# Reviewing a nanobody against a bacterial DUF6883 protein

The site on this bacterial DUF6883 domain-containing protein posed a problem of mixed chemistry. Its loops offered aromatic and aliphatic side chains, while acidic and basic residues lay close together across neighbouring helices, strands and loops. A binder had to cover the greasy patches without burying charges that had no partner.

Target sequence: MKLPNAHLAVVEREKITGYLLNTEHLYGASKARFFSQFGFRSTDWETMVQALREHGQHYEVSRTRETFFGPRFEVDGELNTPDGRAPRVRTVWQLDHGEVAPRLITAYPYRG

Starting nanobody: QVQLQESGGGLVQAGGSLRLSCAASGINLKLYWMAWYRQTPGKQRERIAIIGYRGRTFYVDSVKGRFTISRDDAKNTMYLQMNSLIPEDTAVYYCNLIDESIDELGEFWGRGTQVTVSS

The two are predicted to dock like this:
Amino acid sequence: MKLPNAHLAVVEREKITGYLLNTEHLYGASKARFFSQFGFRSTDWETMVQALREHGQHYEVSRTRETFFGPRFEVDGELNTPDGRAPRVRTVWQLDHGEVAPRLITAYPYRG
Amino acid sequence: QVQLQESGGGLVQAGGSLRLSCAASGINLKLYWMAWYRQTPGKQRERIAIIGYRGRTFYVDSVKGRFTISRDDAKNTMYLQMNSLIPEDTAVYYCNLIDESIDELGEFWGRGTQVTVSS
């Protein structure tokens, strides 16, 4: 199956600039180091939003799990990066209860 | 250096109320979901309430309706209002930061604040 309503998938700016590219975040710093070494920059956060939305739309869901705020969907595949190396990553999406658009929760390197 | 400091605990009679605070330094709480935990001797810590940065909350059944979690990002502080306290609420209460992904919860703990509810 594909990510539900994948064409509506949302990646919030704060998820990029405050977490996935924020080397000072307690839980996100290693992810920020990973993504920045592939060319993503906070000053061009829109490029990363586009890459993550494309990743979530292109590949099939590898795992679904329920959380107390709604179901989560894991999507595995290559991420288009500014430097062209296209590492394999997992993106994690949540469909919050009462919402129709899946929202990015996190992303990290993952080979399956 | 990041520090979380719990306060507001004490001795209270059953049926009473307490308000706990979690003040942060060295970190901006608005970037995180936050939670209150409690631990009684001989048991593992239990997460009892969660608050997200857009105000979404979750409570375990044992405290739902009696406890209210809240946050004041301008004061870099989270709160737990505890009403209708019962002796089973006696515990050390801790706050902690959460990534939205529960699997990535860090093990960052302060000293906690003791709540004792007398029967």

All structures and binding outcomes here were predicted, and none was measured. Residues are numbered sequentially along each chain, not by an antibody scheme. Each round mutated the parent sequence, meaning the best design up to that point, and was judged against it.

## 1. Y32M

Variant Y32M was predicted to behave much like the parent sequence and was not kept. In CDR1, Y32 had rested against target H25, L26 and Y27 and hydrogen-bonded to the L26 backbone, whereas methionine only grazed Y27. Gains elsewhere may have compensated: binder Y53 met target E12 and R103, and binder R56 paired with target E99.

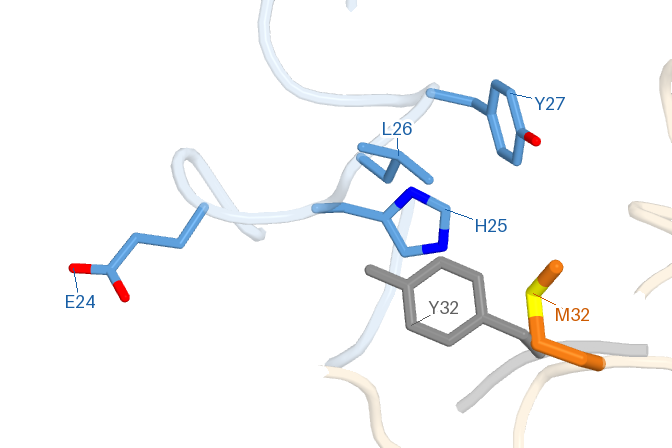
Y32M is shown with the old side chain gray, the new one orange, and target E24, H25, L26 and Y27 blue. Throughout, dashed lines are the polar contacts of just the one model drawn; the text counts only contacts that most of the models share.

## 2. F58I

The F58I variant's predicted affinity sank below that of the parent sequence, so F58 stayed. This CDR2 ring had lain against target F68 and F69. The variant could not be placed reliably, leaving only the inference that a smaller, branched side chain suited this aromatic patch less well.

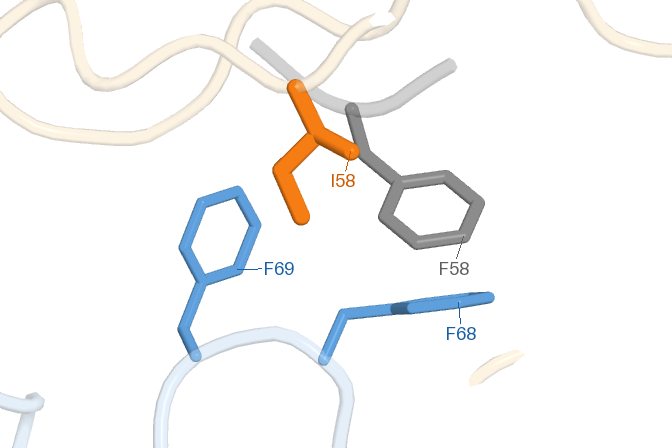
F58I is shown beside target F68 and F69.

## 3. Y32F

In the Y32F variant, the binder's modelled hold on the target was about unchanged, and tyrosine was retained. Phenylalanine kept contact with target H25 and Y27 but lost both the packing and the hydrogen bond at L26. New contacts possibly offset this, joining binder Y53, R56 and S101 to target E12, E99 and Y19, respectively.

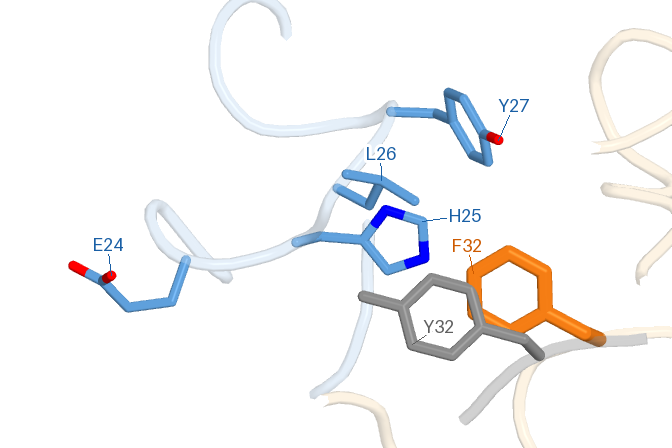
Y32F is shown with target E24, H25, L26 and Y27.

## 4. Y32I and Y53K

The variant carrying Y32I and Y53K behaved as a severely compromised binder in the prediction and was dropped. Binder Y32 had engaged the target's H25–Y27 loop, while Y53 in CDR2 had only brushed target E12, K15 and R103. No dependable arrangement emerged, and the loss could not be assigned to either mutation.

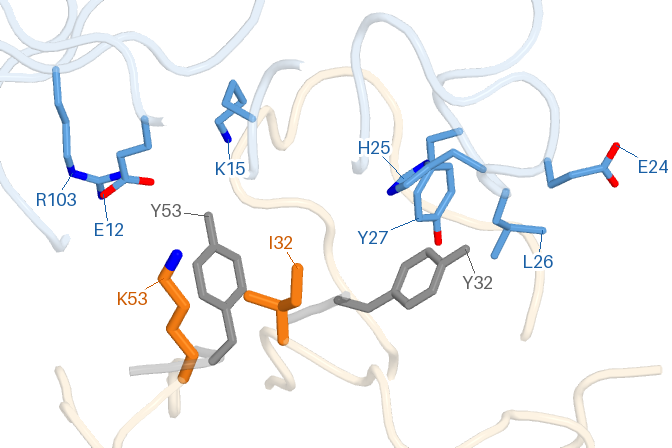
Y32I and Y53K are shown with target E12, K15, H25, L26, Y27 and R103.

## 5. L31N

The L31N variant's predicted affinity rose above that of the parent sequence, and the mutation was carried forward. In CDR1, leucine had skimmed target E14, G18, N22 and H25. Asparagine settled against G18 and made a backbone hydrogen bond with H25, suggesting that a compact polar residue fitted better here.

The surrounding interface shifted too. Binder W33 moved from target F69 to R103, and binder Y53 and R54 gained contact with target E14. Binder R54 lost its salt bridge to target E12, and binder F58 left target F68.

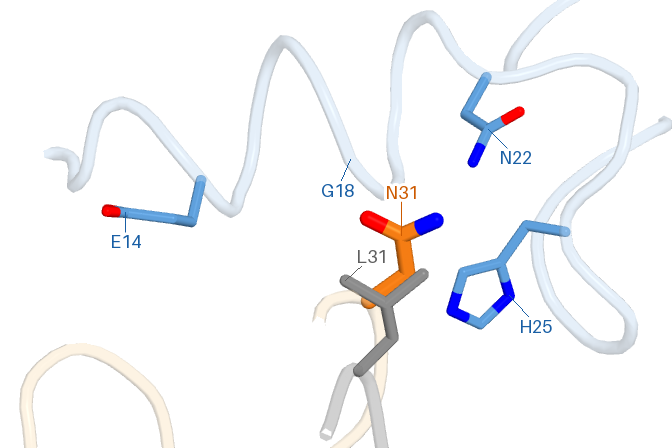
L31N is shown among target E14, G18, N22 and H25.

## 6. Y53W and E100L

With Y53W and E100L together, the binder's computed hold was far weaker, and neither was kept. Binder Y53 had leaned on target E14 and K15. In CDR3, E100 had formed salt bridges with target K15 and R103, made a backbone hydrogen bond with R72 and touched I105. Losing that charge was plausibly costly, but the variant's placement was uncertain and the bulkier tryptophan could also have been responsible.

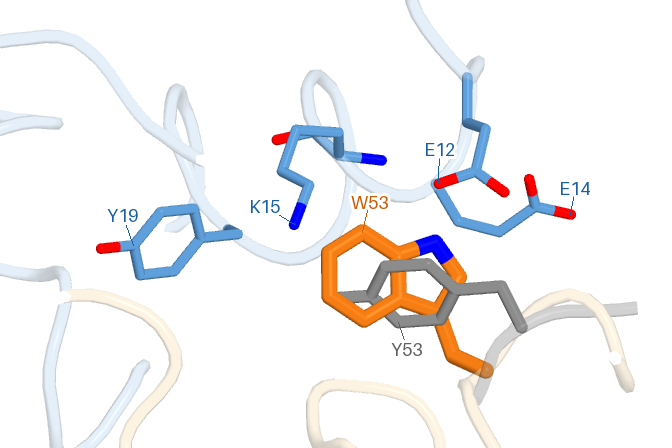
Y53W, with the variant overlaid on the earlier design's pose, is shown near target E12, E14, K15 and Y19.

## 7. N31H and Y32W

The variant combining N31H and Y32W was predicted to be a much poorer binder and was discarded. Binder N31 and Y32 had fitted against target G18 and the H25–Y27 loop. Enlarging both neighbours may have crowded that fit, although no trustworthy structure was available to show it, and their effects could not be separated.

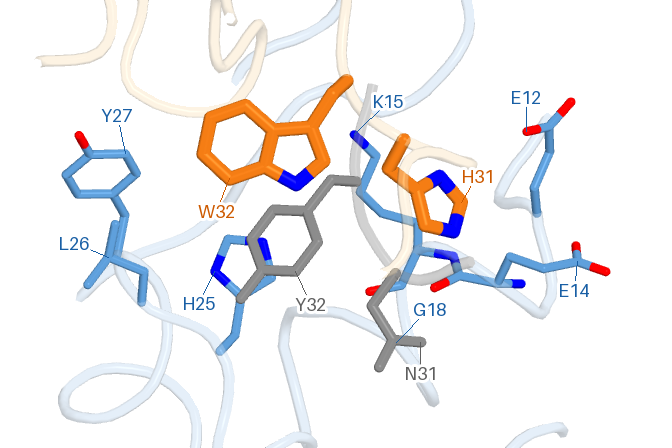
N31H and Y32W are shown with target residues including G18, H25, L26 and Y27.

## 8. L97E

The L97E variant's computed affinity climbed above that of the parent sequence, which it replaced. Leucine in CDR3 had by then made only glancing contact with target L26 and Y27. Glutamate lay against both and hydrogen-bonded to Y27, while binder E107 gained a backbone hydrogen bond with the same tyrosine. Glutamate probably suited this spot because it offered methylene groups for packing as well as a polar tip.

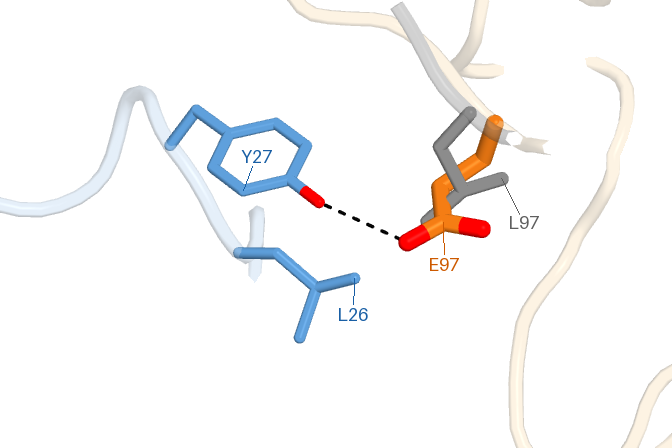
L97E is shown next to target L26 and Y27.

## 9. F58Y

In the F58Y variant, the predicted hold was essentially unchanged, so phenylalanine remained. Tyrosine preserved the contacts with target F69 and D96 and added hydrogen bonds to D96 and R103. Those bonds may merely have repaid the cost of stripping water from the polar groups.

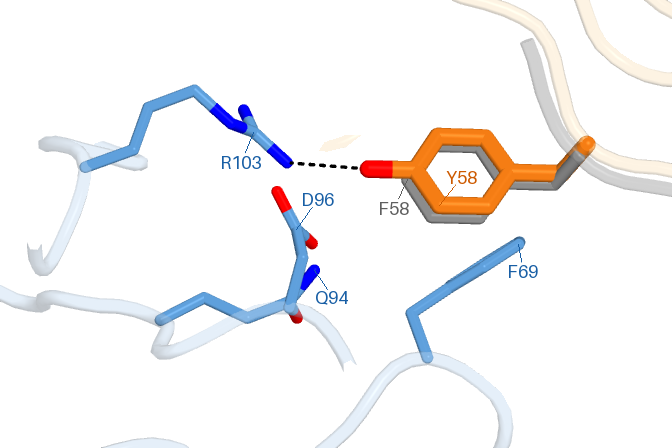
F58Y is shown with target F69, Q94, D96 and R103.

## 10. I50L and S101A

The variant with I50L and S101A behaved as an improved binder in the model, and both mutations were kept. At CDR2 position 50, leucine touched target F69 as isoleucine had. In CDR3, alanine gave up serine's hydrogen bond to target Y19 but retained the backbone hydrogen bond with R72 and the contact with T106. These contacts did not explain the gain, and neither mutation was tested alone.

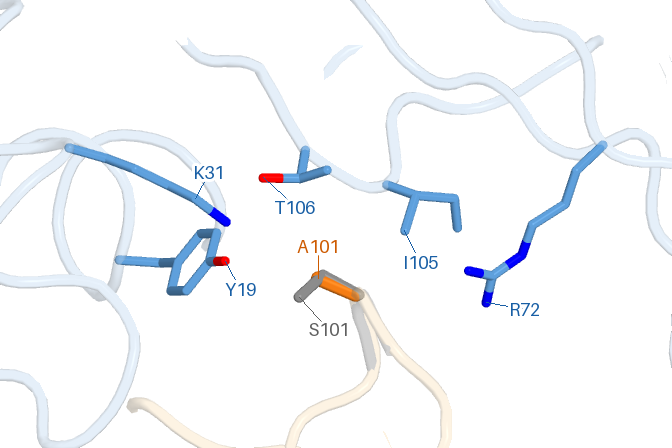
S101A is shown with target Y19, K31, R72, I105 and T106.

## 11. Y53D

The Y53D variant's predicted affinity fell far below that of the parent sequence, and it was rejected. Tyrosine had spread across target E12, E14 and K15. The variant had no reliable binding geometry, but aspartate presumably sacrificed that broad contact while bringing negative charge close to the glutamates.

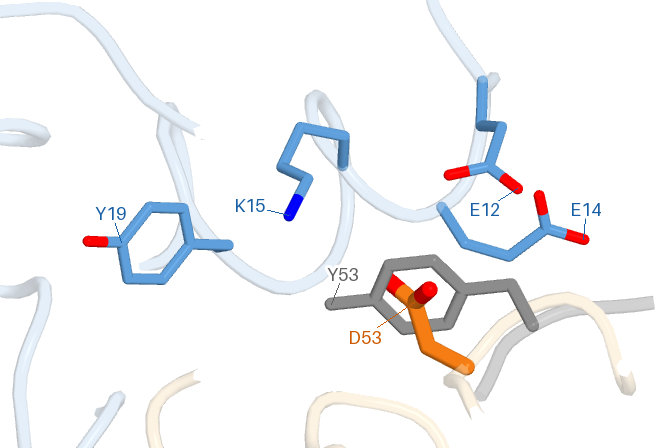
Y53D, with the variant overlaid on the earlier design's pose, is shown near target E12, E14, K15 and Y19.

## 12. W33L

In the W33L variant, the modelled hold was much weaker, so tryptophan stayed. This CDR1 ring had lain against target R103, whereas leucine scarcely reached target F69. Nearby, binder R54 switched from target E14 to E12, and binder R56 lost its E12 salt bridge while gaining contact with target F69. The broad indole may have both accommodated the target arginine and organised the neighbouring charges.

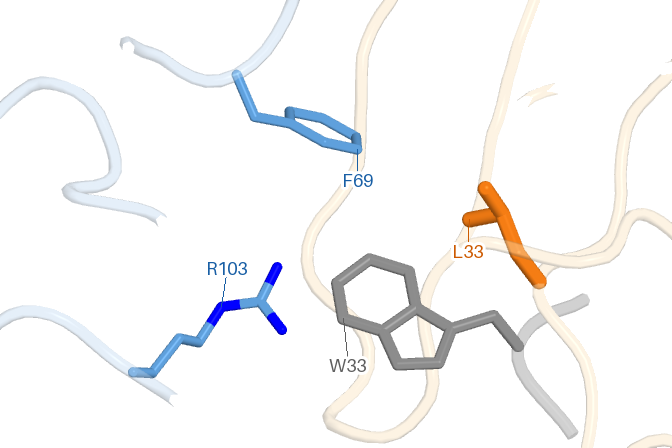
W33L is shown with target F69 and R103.

## 13. D99F

Variant D99F was computed to be a badly compromised binder and was set aside. The CDR3 aspartate had touched target Y27, and phenylalanine reached Y19 and H25 as well. Although further contacts appeared elsewhere, binder N31 lost its grip on target G18 and H25, and binder Y53 left target E12. The ring apparently won its space at the expense of more useful interactions.

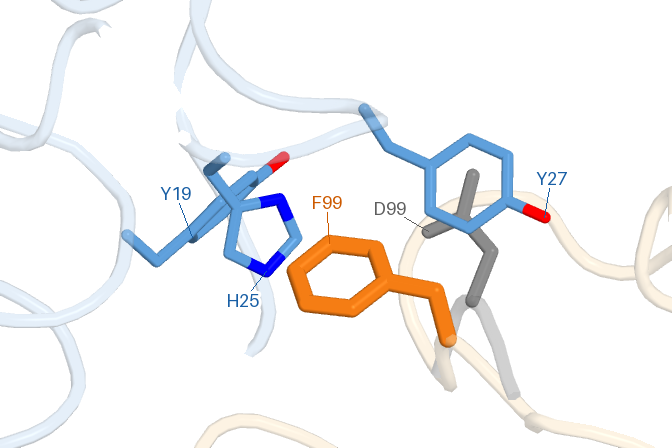
D99F is shown among target Y19, H25 and Y27.

## 14. I102E

The I102E variant's expected affinity stayed roughly level with that of the parent sequence, and it was not adopted. The CDR3 isoleucine had by then only grazed target R72, and glutamate found no lasting partner. The position probably tolerated a charge because it lay at the margin of the interface.

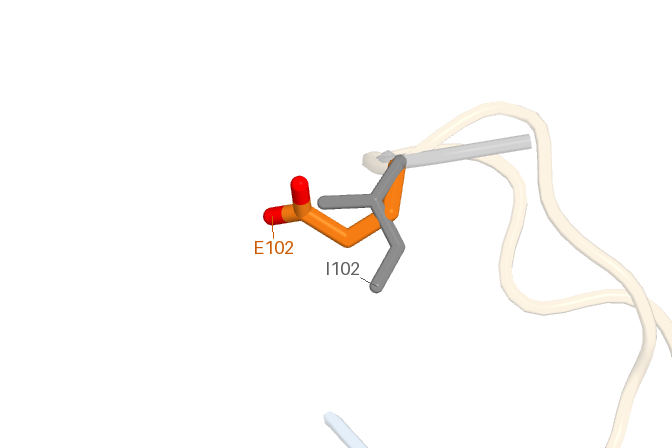
I102E is shown with no target residue close enough to be drawn.

## 15. R56Y

In the R56Y variant, the binder's predicted hold was far weaker, and arginine was retained. From CDR2, R56 had formed salt bridges with target E12 and D96 while lying against the like-charged R103. Tyrosine kept only a packing contact with D96. The lost charge pairing seemingly outweighed any relief from repulsion.

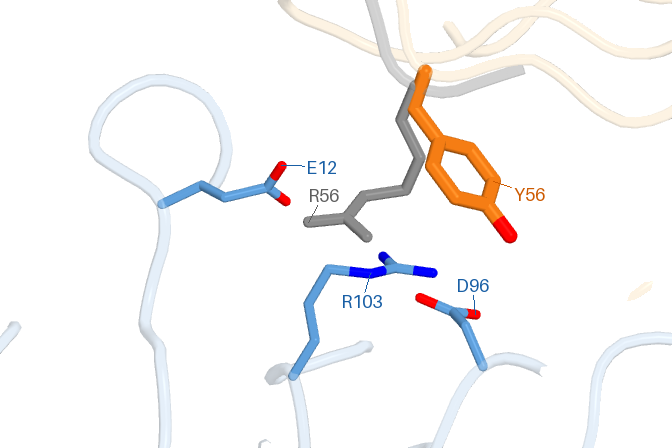
R56Y is shown with target E12, D96 and R103.

## 16. Y32F

Variant Y32F, made this time in the updated parent sequence, was predicted to be a far poorer binder and was dropped. The ring still met target H25, L26 and Y27, but the hydrogen bond to the L26 backbone disappeared. Binder Y53 lost target E12, and binder R56 abandoned target E12 and R103 for target E99.

The same mutation had been neutral in round 3. The difference may have lain in the surroundings: R56 had turned to target E99 then too, but doing so now cost an established salt bridge.

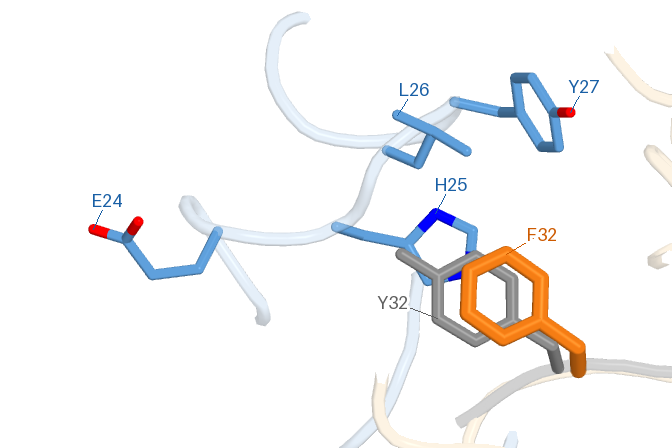
Y32F is shown beside target E24, H25, L26 and Y27.

## 17. L105A

The L105A variant's predicted affinity rose above that of the parent sequence, and the mutation was kept. Neither leucine nor alanine at this CDR3 position touched the target consistently, so the contacts offered no explanation.

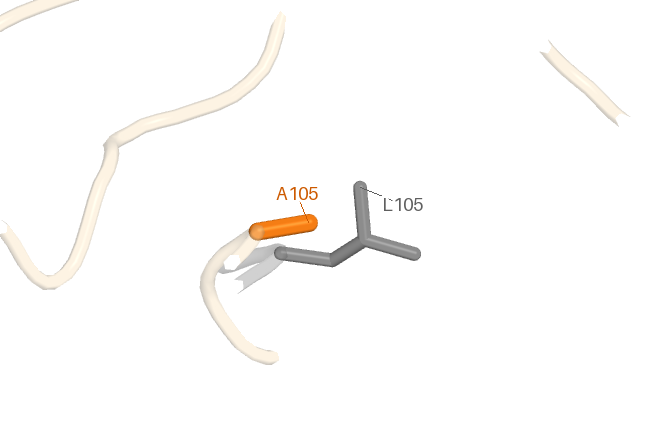
L105A is shown with no target residue near enough to be drawn.

## The resulting design

The best design carried L31N, I50L, L97E, S101A and L105A. It was predicted to bind far better than the starting nanobody, with a confidently modelled interface.

Final sequence: QVQLQESGGGLVQAGGSLRLSCAASGINLKNYWMAWYRQTPGKQRERIALIGYRGRTFYVDSVKGRFTISRDDAKNTMYLQMNSLIPEDTAVYYCNEIDEAIDEAGEFWGRGTQVTVSS

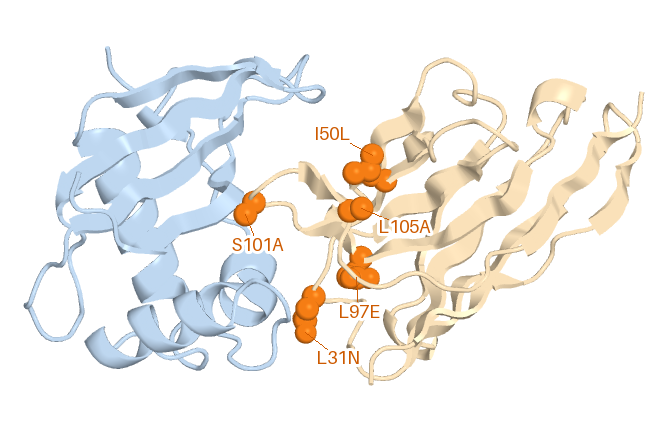
The whole final complex is shown with the target pale blue, the binder pale orange and the side chains that differ from the start as orange spheres.

## What this target wants from a binder

Around the target's H25–Y27 loop, the predictions favoured packing combined with hydrogen bonds, supplied by binder N31, Y32 and E97, with the small D99 alongside. Tyrosine at position 32 looked replaceable early on but was strongly preferred to phenylalanine in the later interface.

Across the charged surface, they favoured broad aromatic rings beside complementary charges. Binder W33 lay on target R103, and binder Y53 covered target E12, E14 and K15. Binder R56 bridged target E12 and D96, while binder E100 paired with target K15 and R103, although its contribution was never isolated. Against target F69, binder position 58 accepted phenylalanine or tyrosine. Binder L50 and A101 were favoured as a pair, and A105 for reasons that remained unclear.

The predictions argued against trading the binder's rings at 33 and 58 for smaller aliphatic groups, placing an acid at 53, removing the charge at 56, adding a ring at 99, or enlarging 31 and 32 together. Extra contacts alone did not ensure better predicted binding, particularly when they displaced existing ones.